# Mutating a minibinder against a Corynebacterium PadR protein

The target is a transcription regulator from Corynebacterium that contains a PadR N-terminal domain. The sequence used here may represent only part of the protein.

Target sequence: MYDITINHGPADDCCGGYGGHGHRRRRRMHGRHGYHGHHGGHGRRGRGRGGRAGRGDLRQVILVLLADEPMHGYQLISEIDERTEGAWTPSPGGIYPNLSLLEDEGLITMSVEEGRKLATLTAEGRARVEANPGWAGILDDYRERSDEDPRGRYGRAFRELKEAVREAGVDKQEEVAEIIAAAAERIRGL

Starting binder, 64 residues: PPPTRAELFDEFLDLYFDDRYERYKAAGLSEEEIAERLDMQFPGIQFGAEEYVREEFEEFLRSR

Predicted starting complex, target first:
């Protein structure tokens, strides 16, 4: 029962790490990574006013990823994290409701295969992605923004920390906890 | 080759969050309330703290 865990980081106050003031900043994309095409995608995809440009980004990225292949909901989280090199790790509270909404709109179907739901792009969803070629650059925009924006560097640093904690294993957890606590104390002294 | 423990944990998390989404939706929670509840556990899980869901994960492993 996870509700008994004292986890105080609700997604609704996040615009980056806990900073909580985290307003996503976007920059014009100019680079490429891997073998995916280099798009001149822009960091100005928000609908934005006091609303969240990132909400539109998540739906669009989900559709773009599903155009490559069907995926599970948690797989989408991992894929976005990996492709942005930690600059953007969507939460389950973002992913699973959006999958439900995309299915309601007829842009994806959810099928049960071996007990798991698999999201697959419909013909209408594919047409929507093809009509919006700029969506393919959103992930690169997030990755490149982190190279030029301190808040994006926080995302990469947290990803590296998470991997190091996982690699250290359970027999090192006390030492890891001391390291993390010392880092927090040092940060507070800034 | 058989899946690694890490691959099994990712599969378990997909089932875990999807099941909780459906249960909260059936209980009539708003999408905002659902997102908050799903995200209550996520930071700990991101750090590989399997203990947050250990009983459920061990049950999942036994059912495989």
């Amino acid at each position: 029962m996870y509700d008994i865990t004292i986890n105080h980081g609700p997604a609704d106050d996040c615009c980056g790490g806990y900073g909580g003031h985290g307003h996503r900043r976007r920059r014009r994309m100019h680079g490429r990574h891997g073998y995916h095409g280099h798009h001149g995608g822009h960091g100005r995809r928000g609908r934005g006013r006091g609303g969240r440009a990132g909400r539109g980004d998540l739906r669009q990225v989900i559709l773009v990823l599903l155009a490559d292949e069907p995926m599970h909901g948690y797989q989408l989280i991992s894929e976005i994290d990996e492709r942005t090199e930690g600059a953007w790790t969507p939460s389950p509270g973002g992913i699973y409701p959006n999958l439900s909404l995309l299915e309601d709109e007829g842009l994806i179907t959810m099928s049960v295969e071996e007990g798991r739901k698999l999201a697959t792009l419909t013909a209408e969803g594919r047409a929507r992605v093809e009509a919006n070629p700029g969506w393919a650059g959103i992930l690169d925009d997030y990755r490149e923004r982190s190279d030029e924006d301190p808040r994006g560097r926080y995302g990469r640093a947290f990803r590296e920390l998470k991997e190091a904690v996982r690699e250290a294993g359970v027999d090192k957890q006390e030492e890891v906890a001391e390291i993390i606590a010392a880092a927090a104390e040092r940060i507070r002294g800034l | 080759p058989p899946p690694t423990r890490a691959e099994l944990f990712d599969e378990f998390l997909d089932l875990y969050f999807d099941d909780r989404y459906e249960r909260y939706k059936a209980a009539g929670l708003s999408e905002e309330e659902i997102a908050e509840r799903l995200d209550m556990q996520f930071p700990g899980i991101q750090f590989g703290a399997e203990e947050y869901v250990r009983e459920e994960f061990e049950e999942f492993l036994r059912s495989r």

The site spans target residues H72 to S78, T89 to L101 and G115 to K117, along with a more distant stretch of sequence from K162 to Q173. The binder meets it with two helices.

Every structure and binding outcome here comes from computation rather than experiment. Each trial mutates the baseline, the best design so far, and is compared with it.

## Trial 1: F17M and M40R

Binder F17, on helix 1, rests against target Y74, P92 and Y96, while M40, on helix 2, has no steady partner. Our model suggests that the pair hinders recognition of the target, so the baseline stays.

M17 misses target Y74, and binder D14 loses its hydrogen bonds to target G73 and Y96. Methionine probably fills this aromatic patch less well than a flat ring.

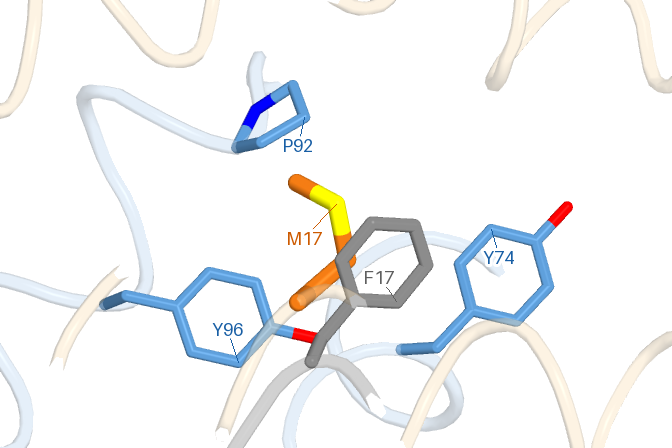
F17M beside target Y74, P92 and Y96, with the old side chain gray, the new one orange and target residues blue. Dashes in these pictures mark polar contacts in a single prediction; some don't hold up in repeat predictions, and the text doesn't count them.

## Trial 2: L38E and V53F

On binder helix 2, L38 covers target P92 and G93, and V53 grazes target Y2. These mutations are expected to lower affinity sharply and are dropped.

E38 keeps only G93, and binder D39 loses its hydrogen bond to that glycine's backbone. A charge is likely costly against this largely nonpolar surface, though V53F may contribute.

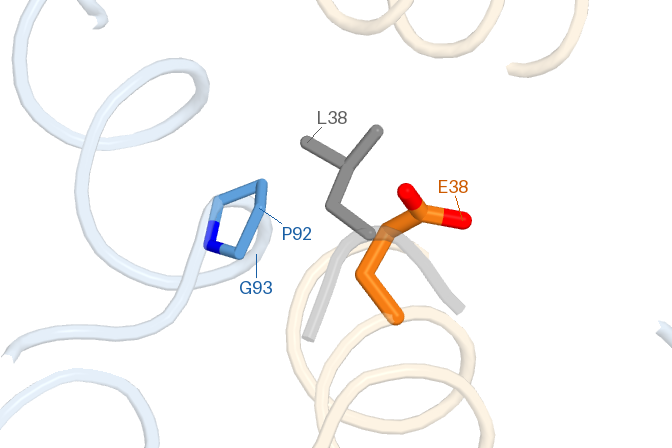
L38E near target P92 and G93, with the old binder overlaid on the new pose.

## Trial 3: L38F and Q41I

Binder L38 lies over target P92 and G93, while nearby Q41 makes no lasting contact. The predicted effect on binding is detrimental, and the baseline holds.

F38 also reaches target Y96, but binder D14 and D18 lose their contacts with that tyrosine. The larger ring may crowd helix 1 out of position.

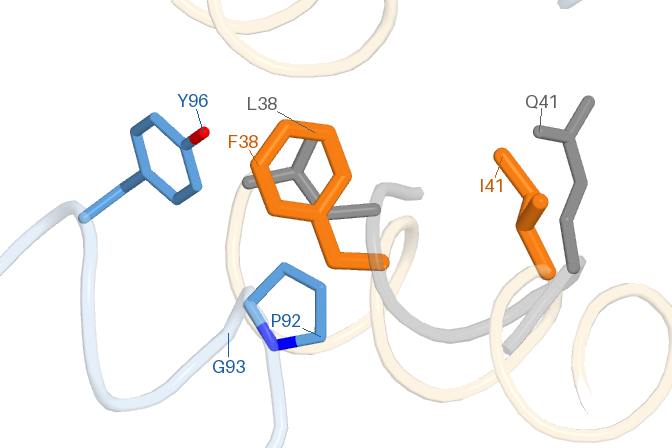
L38F and Q41I with target P92, G93 and Y96, the old binder overlaid on the new pose.

## Trial 4: M40E and F42W

On binder helix 2, M40 has no steady partner and F42 touches target Y74, S91 and P92. Placed in the baseline, the pair shifts predicted binding favorably, and both mutations carry forward.

W42 keeps those contacts, extends to target I77, T89 and P90, and hydrogen-bonds to Y74. The indole's broader face and NH group plausibly explain the gain, although E40, still without a partner, is not tested separately.

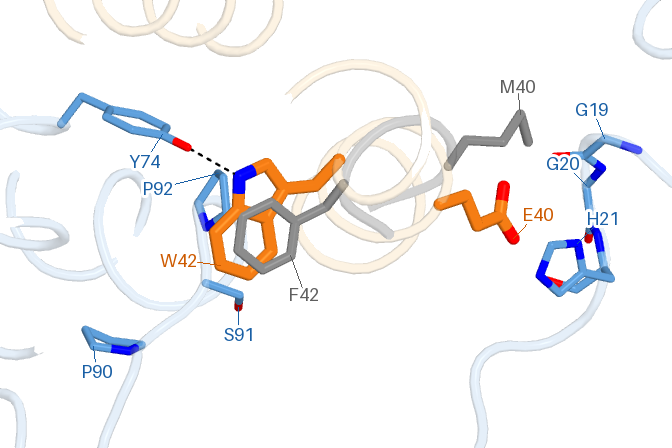
F42W and M40E with target residues including Y74, P90, S91 and P92, the old binder overlaid on the new pose.

## Trial 5: A6L and E58D

Binder A6, early in helix 1, touches target E167, while E58, late in helix 2, has no stable contact. Applied to the baseline, the pair is predicted to disfavor binding and is set aside.

Neither new residue holds a target contact. Leucine may be too large for the close approach that alanine allows.

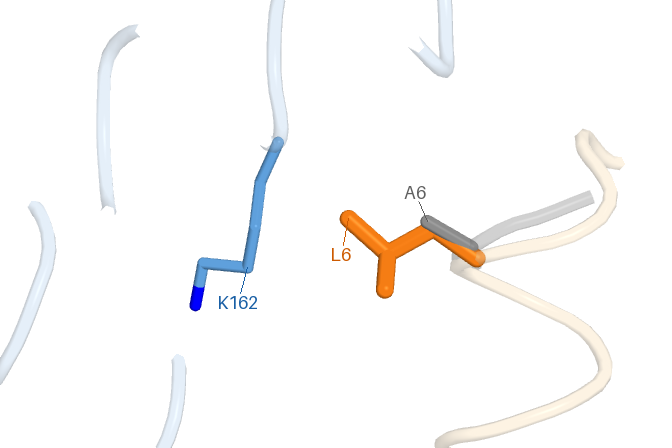
A6L near target K162, with the old binder overlaid on the new pose.

## Trial 6: F17W and E40R

Binder F17 sits among target Y74, P92 and Y96, and binder E40 has no regular partner. The variant shows reduced binding in the model and is not kept.

W17 touches the same residues, and R40 reaches target D12. These contacts do not explain the decline, though the bulkier ring may fit less comfortably.

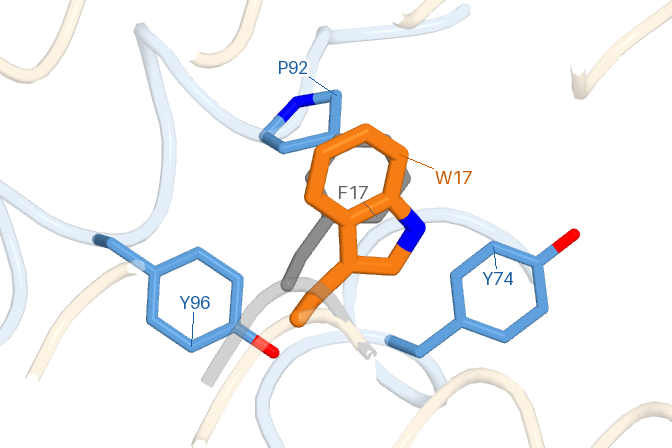
F17W among target Y74, P92 and Y96.

## Trial 7: F9M and R54Q

Binder F9, on helix 1, brushes target R166, and R54, on helix 2, skims target V170 and Q173. Our model suggests that the mutations have little effect on recognition, so the baseline stands.

M9 settles against R166 and Q54 against V170, while the backbone of binder G48 hydrogen-bonds to target Q173. These firmer contacts bring no evident net benefit.

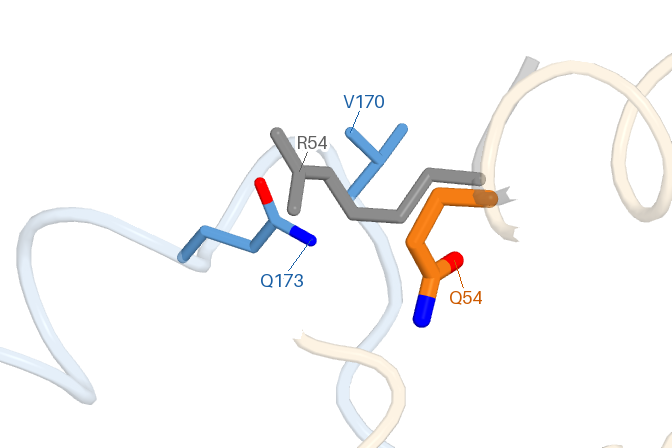
R54Q near target V170 and Q173, with the old binder overlaid on the new pose.

## Trial 8: K25R and E31A

Binder K25, on helix 1, hydrogen-bonds to target S100, and E31, on helix 2, just reaches target P97. The mutations are expected to leave affinity about intact and are not adopted.

R25 keeps the hydrogen bond and adds a salt bridge to target D104, while A31 has no steady contact. The bridge may be worth little in competition with water, or the changes may cancel.

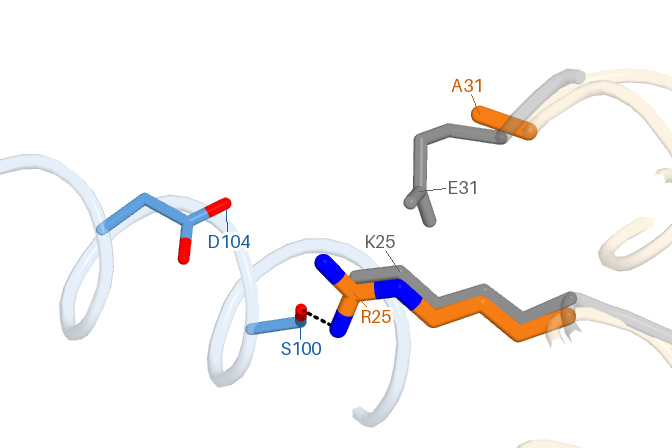
K25R and E31A with target S100 and D104, the old binder overlaid on the new pose.

## Trial 9: K25M and D39E

Binder K25 hydrogen-bonds to target S100, and D39, on helix 2, to target S91 and the G93 backbone. The computed effect on binding is strongly detrimental, and the baseline remains.

M25 lets go of S100. E39 keeps its bond to S91 but merely touches G93, suggesting that the extra methylene carries the carboxylate past the backbone NH. Either loss could matter.

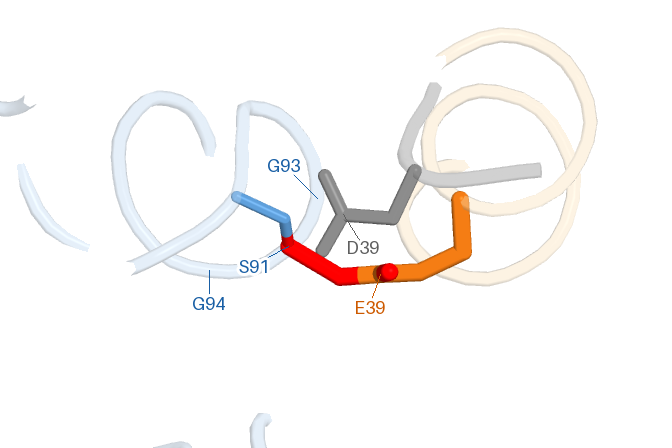
D39E near target S91, G93 and G94, with the old binder overlaid on the new pose.

## Trial 10: E40D and W42Y

Binder E40 lacks a steady contact, whereas W42 hydrogen-bonds to target Y74 and spreads across I77 and T89 to P92. In the baseline, the pair shifts predicted binding unfavorably and is discarded.

Y42 still bonds to Y74 but gives up target I77, T89 and P90. Its footprint resembles phenylalanine's, which suggests that tryptophan's breadth matters beyond the hydrogen bond.

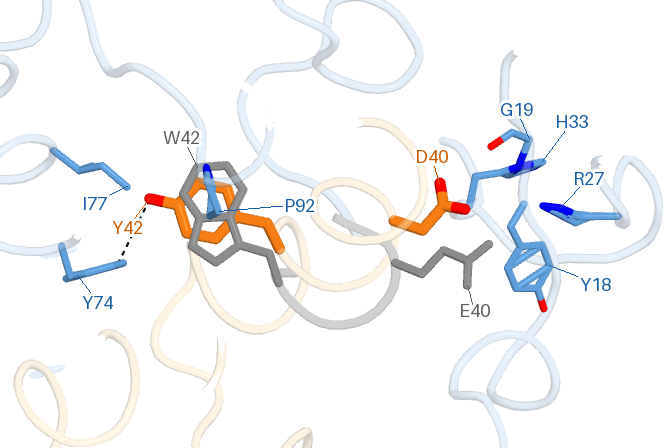
W42Y and E40D with target residues including Y74, I77 and P92.

## Trial 11: D18F and E40T

Binder D18, on helix 1, touches target Y96 and forms a salt bridge with target K117, while binder E40 has no fixed partner. Applied together, the mutations strongly disfavor modelled binding, and neither is kept.

F18 touches both residues but cannot pair with the lysine's charge. Binder E22 also loses its bridge to K117, and binder F17 leaves target Y74, so the bulky ring probably disturbs the seating of helix 1.

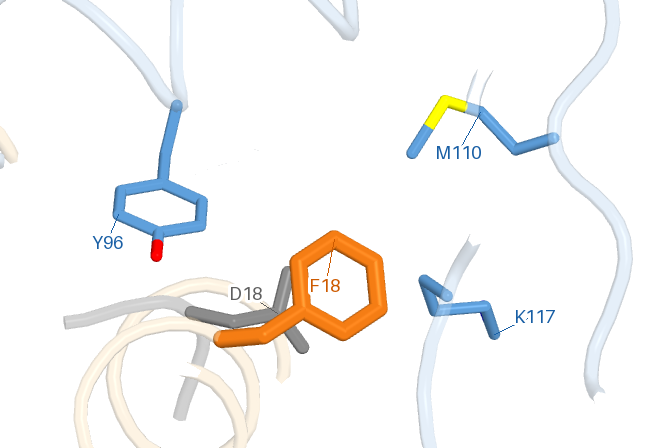
D18F beside target Y96, M110 and K117.

## Trial 12: E11A and Y21F

On binder helix 1, E11 leans on target R116, and Y21 lies against target Y96, P97 and S100, hydrogen-bonding to the serine. The variant shows improved predicted binding and becomes the baseline, with both mutations retained.

A11 still meets R116, F21 keeps its neighbors without the hydrogen bond, and binder E31 settles against target P97. Salt bridges from binder D10 to target R166 and from binder D18 to target K117 disappear, so the contacts do not readily explain the gain. Less polar side chains may be cheaper to bury here, but neither mutation can be credited alone.

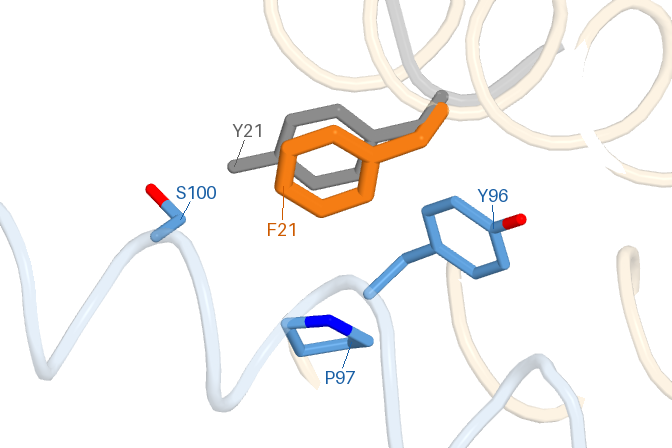
Y21F beside target Y96, P97 and S100.

## Trial 13: L13A and F17N

Binder L13 and F17, a turn apart on helix 1, both touch target Y74, and F17 also meets target P92 and Y96. Our model suggests that the pair hinders recognition, leaving the baseline in place.

A13 still reaches Y74, but N17 and binder D10 do not. The smaller side chains probably leave the tyrosine less well covered.

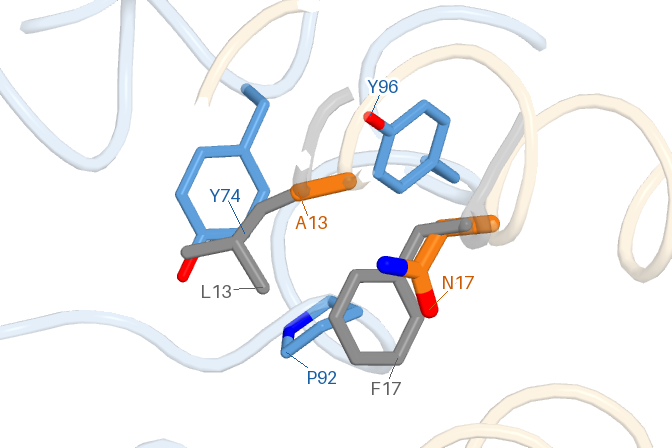
F17N and L13A with target Y74, P92 and Y96.

## Trial 14: D14E and E51D

Binder D14, on helix 1, hydrogen-bonds to target Y96 and the backbone of G73 and Y74, and forms a salt bridge with target R116. Binder E51, on helix 2, touches target V170. The mutations are expected to lower affinity greatly and are rejected.

The binder adopts a different pose. E14 touches target H72, Y74 and R116 without any of those polar bonds, and D51 only grazes target Q173. The network likely depends on aspartate's short reach as well as its charge.

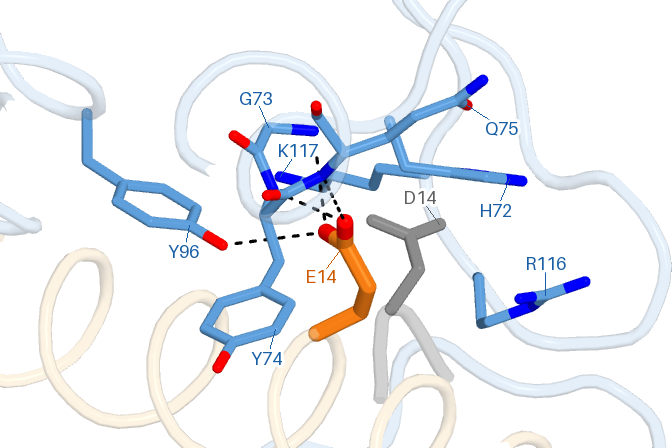
D14E among target residues including H72, G73, Y74, Y96 and R116.

## Trial 15: L13Y and D39N

Binder L13 touches target Y74, and binder D39 hydrogen-bonds to target S91 and the G93 backbone. The predicted effect on binding is detrimental, so the baseline is unchanged.

Y13 and N39 preserve these interactions, so the contacts leave the result unexplained. A neutral amide may accept weaker hydrogen bonds than a carboxylate, or tyrosine may suit position 13 less well.

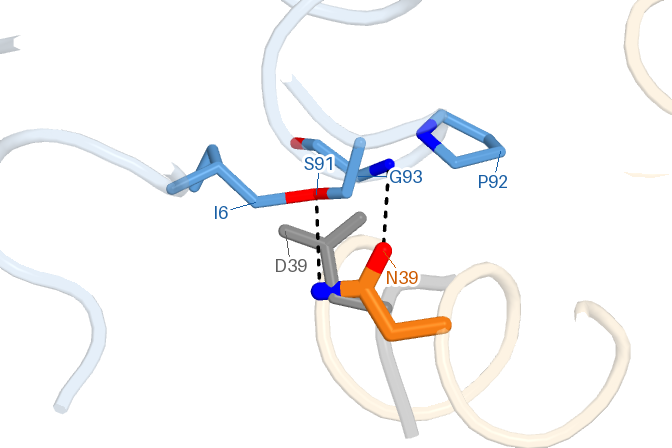
D39N near target S91, P92 and G93, with the old binder overlaid on the new pose.

## Trial 16: A35E and D39V

On binder helix 2, A35 sits against target G93, beside the hydrogen bonds from D39 to target S91 and G93. Placed in the baseline, the pair shifts predicted binding very unfavorably and is dropped.

The model cannot place this variant reliably, so its contacts are unknown. Valine's side chain cannot hydrogen-bond, and glutamate may not fit where alanine approaches the glycine.

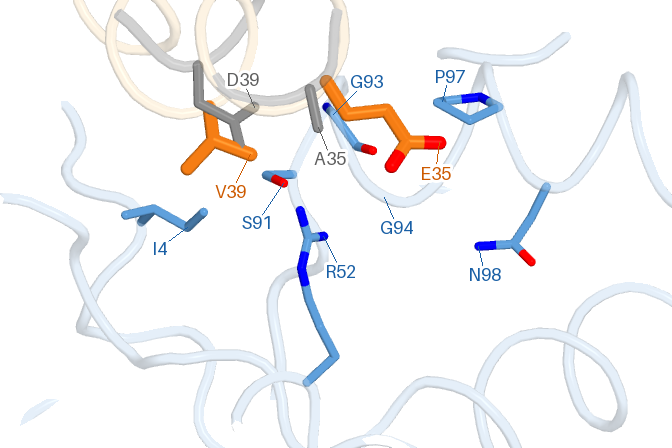
D39V and A35E overlaid on the earlier design's pose, near target residues including S91, G93, G94 and P97.

## Trial 17: D14L and A35K

Binder D14 makes polar bonds with target G73, Y74, Y96 and R116, and binder A35 abuts target G93. Applied to the baseline, the mutations are predicted to disfavor binding strongly and are not carried forward.

No dependable arrangement of the complex emerges. Leucine presumably removes the polar network, and lysine may crowd G93, but their effects cannot be separated.

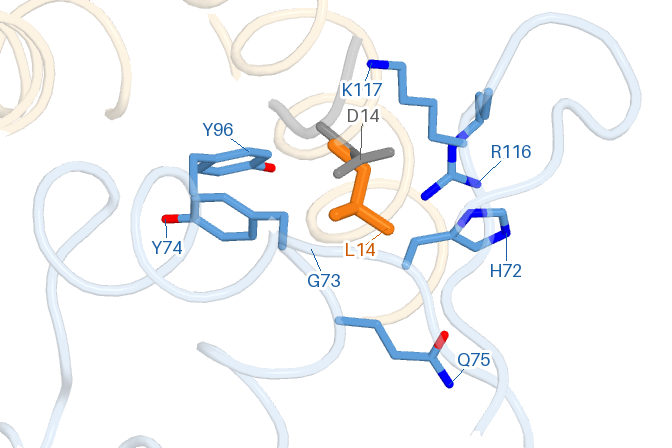
D14L overlaid on the earlier design's pose, among target residues including G73, Y74, Y96 and R116.

## The final design: E11A, Y21F, M40E and F42W

The best design is the trial 12 variant, which includes the mutations from trial 4. It is predicted to bind far better than the start, and its interface is modelled with confidence.

Final sequence: PPPTRAELFDAFLDLYFDDRFERYKAAGLSEEEIAERLDEQWPGIQFGAEEYVREEFEEFLRSR

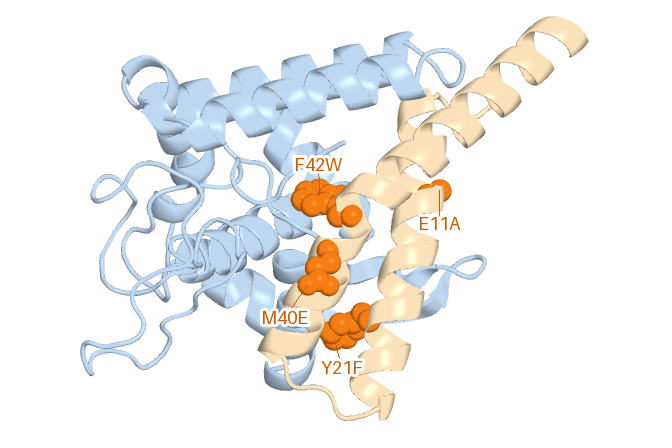
The whole final complex, with the target pale blue, the binder pale orange and side chains that differ from the start as orange spheres.

## What this target wants from a binder

The predictions favor aspartate at binder positions 14 and 39, where a short carboxylate can bond to the target backbone. D14 engages target G73, Y74, Y96 and R116, while D39 holds target S91 and G93. Acidic binder residues at 18 and 22 complement target K117.

Around these anchors, the favored binder has nonpolar side chains sized to the surface: W42 across target Y74 and P90 to P92, F17 among Y74, P92 and Y96, and F21 against Y96 and P97. Binder L13 flanks target Y74, L38 and a small A35 cover target G93, and alanine suffices at 11.

The predictions argue against lengthening or neutralizing either anchor, replacing F17 or L38, shrinking W42, placing a bulky ring at 18, or putting long charged residues at 35. Added contacts near target D104, R166 and V170 bring no clear predicted gain. Because every trial pairs mutations, these preferences for single positions remain inferences.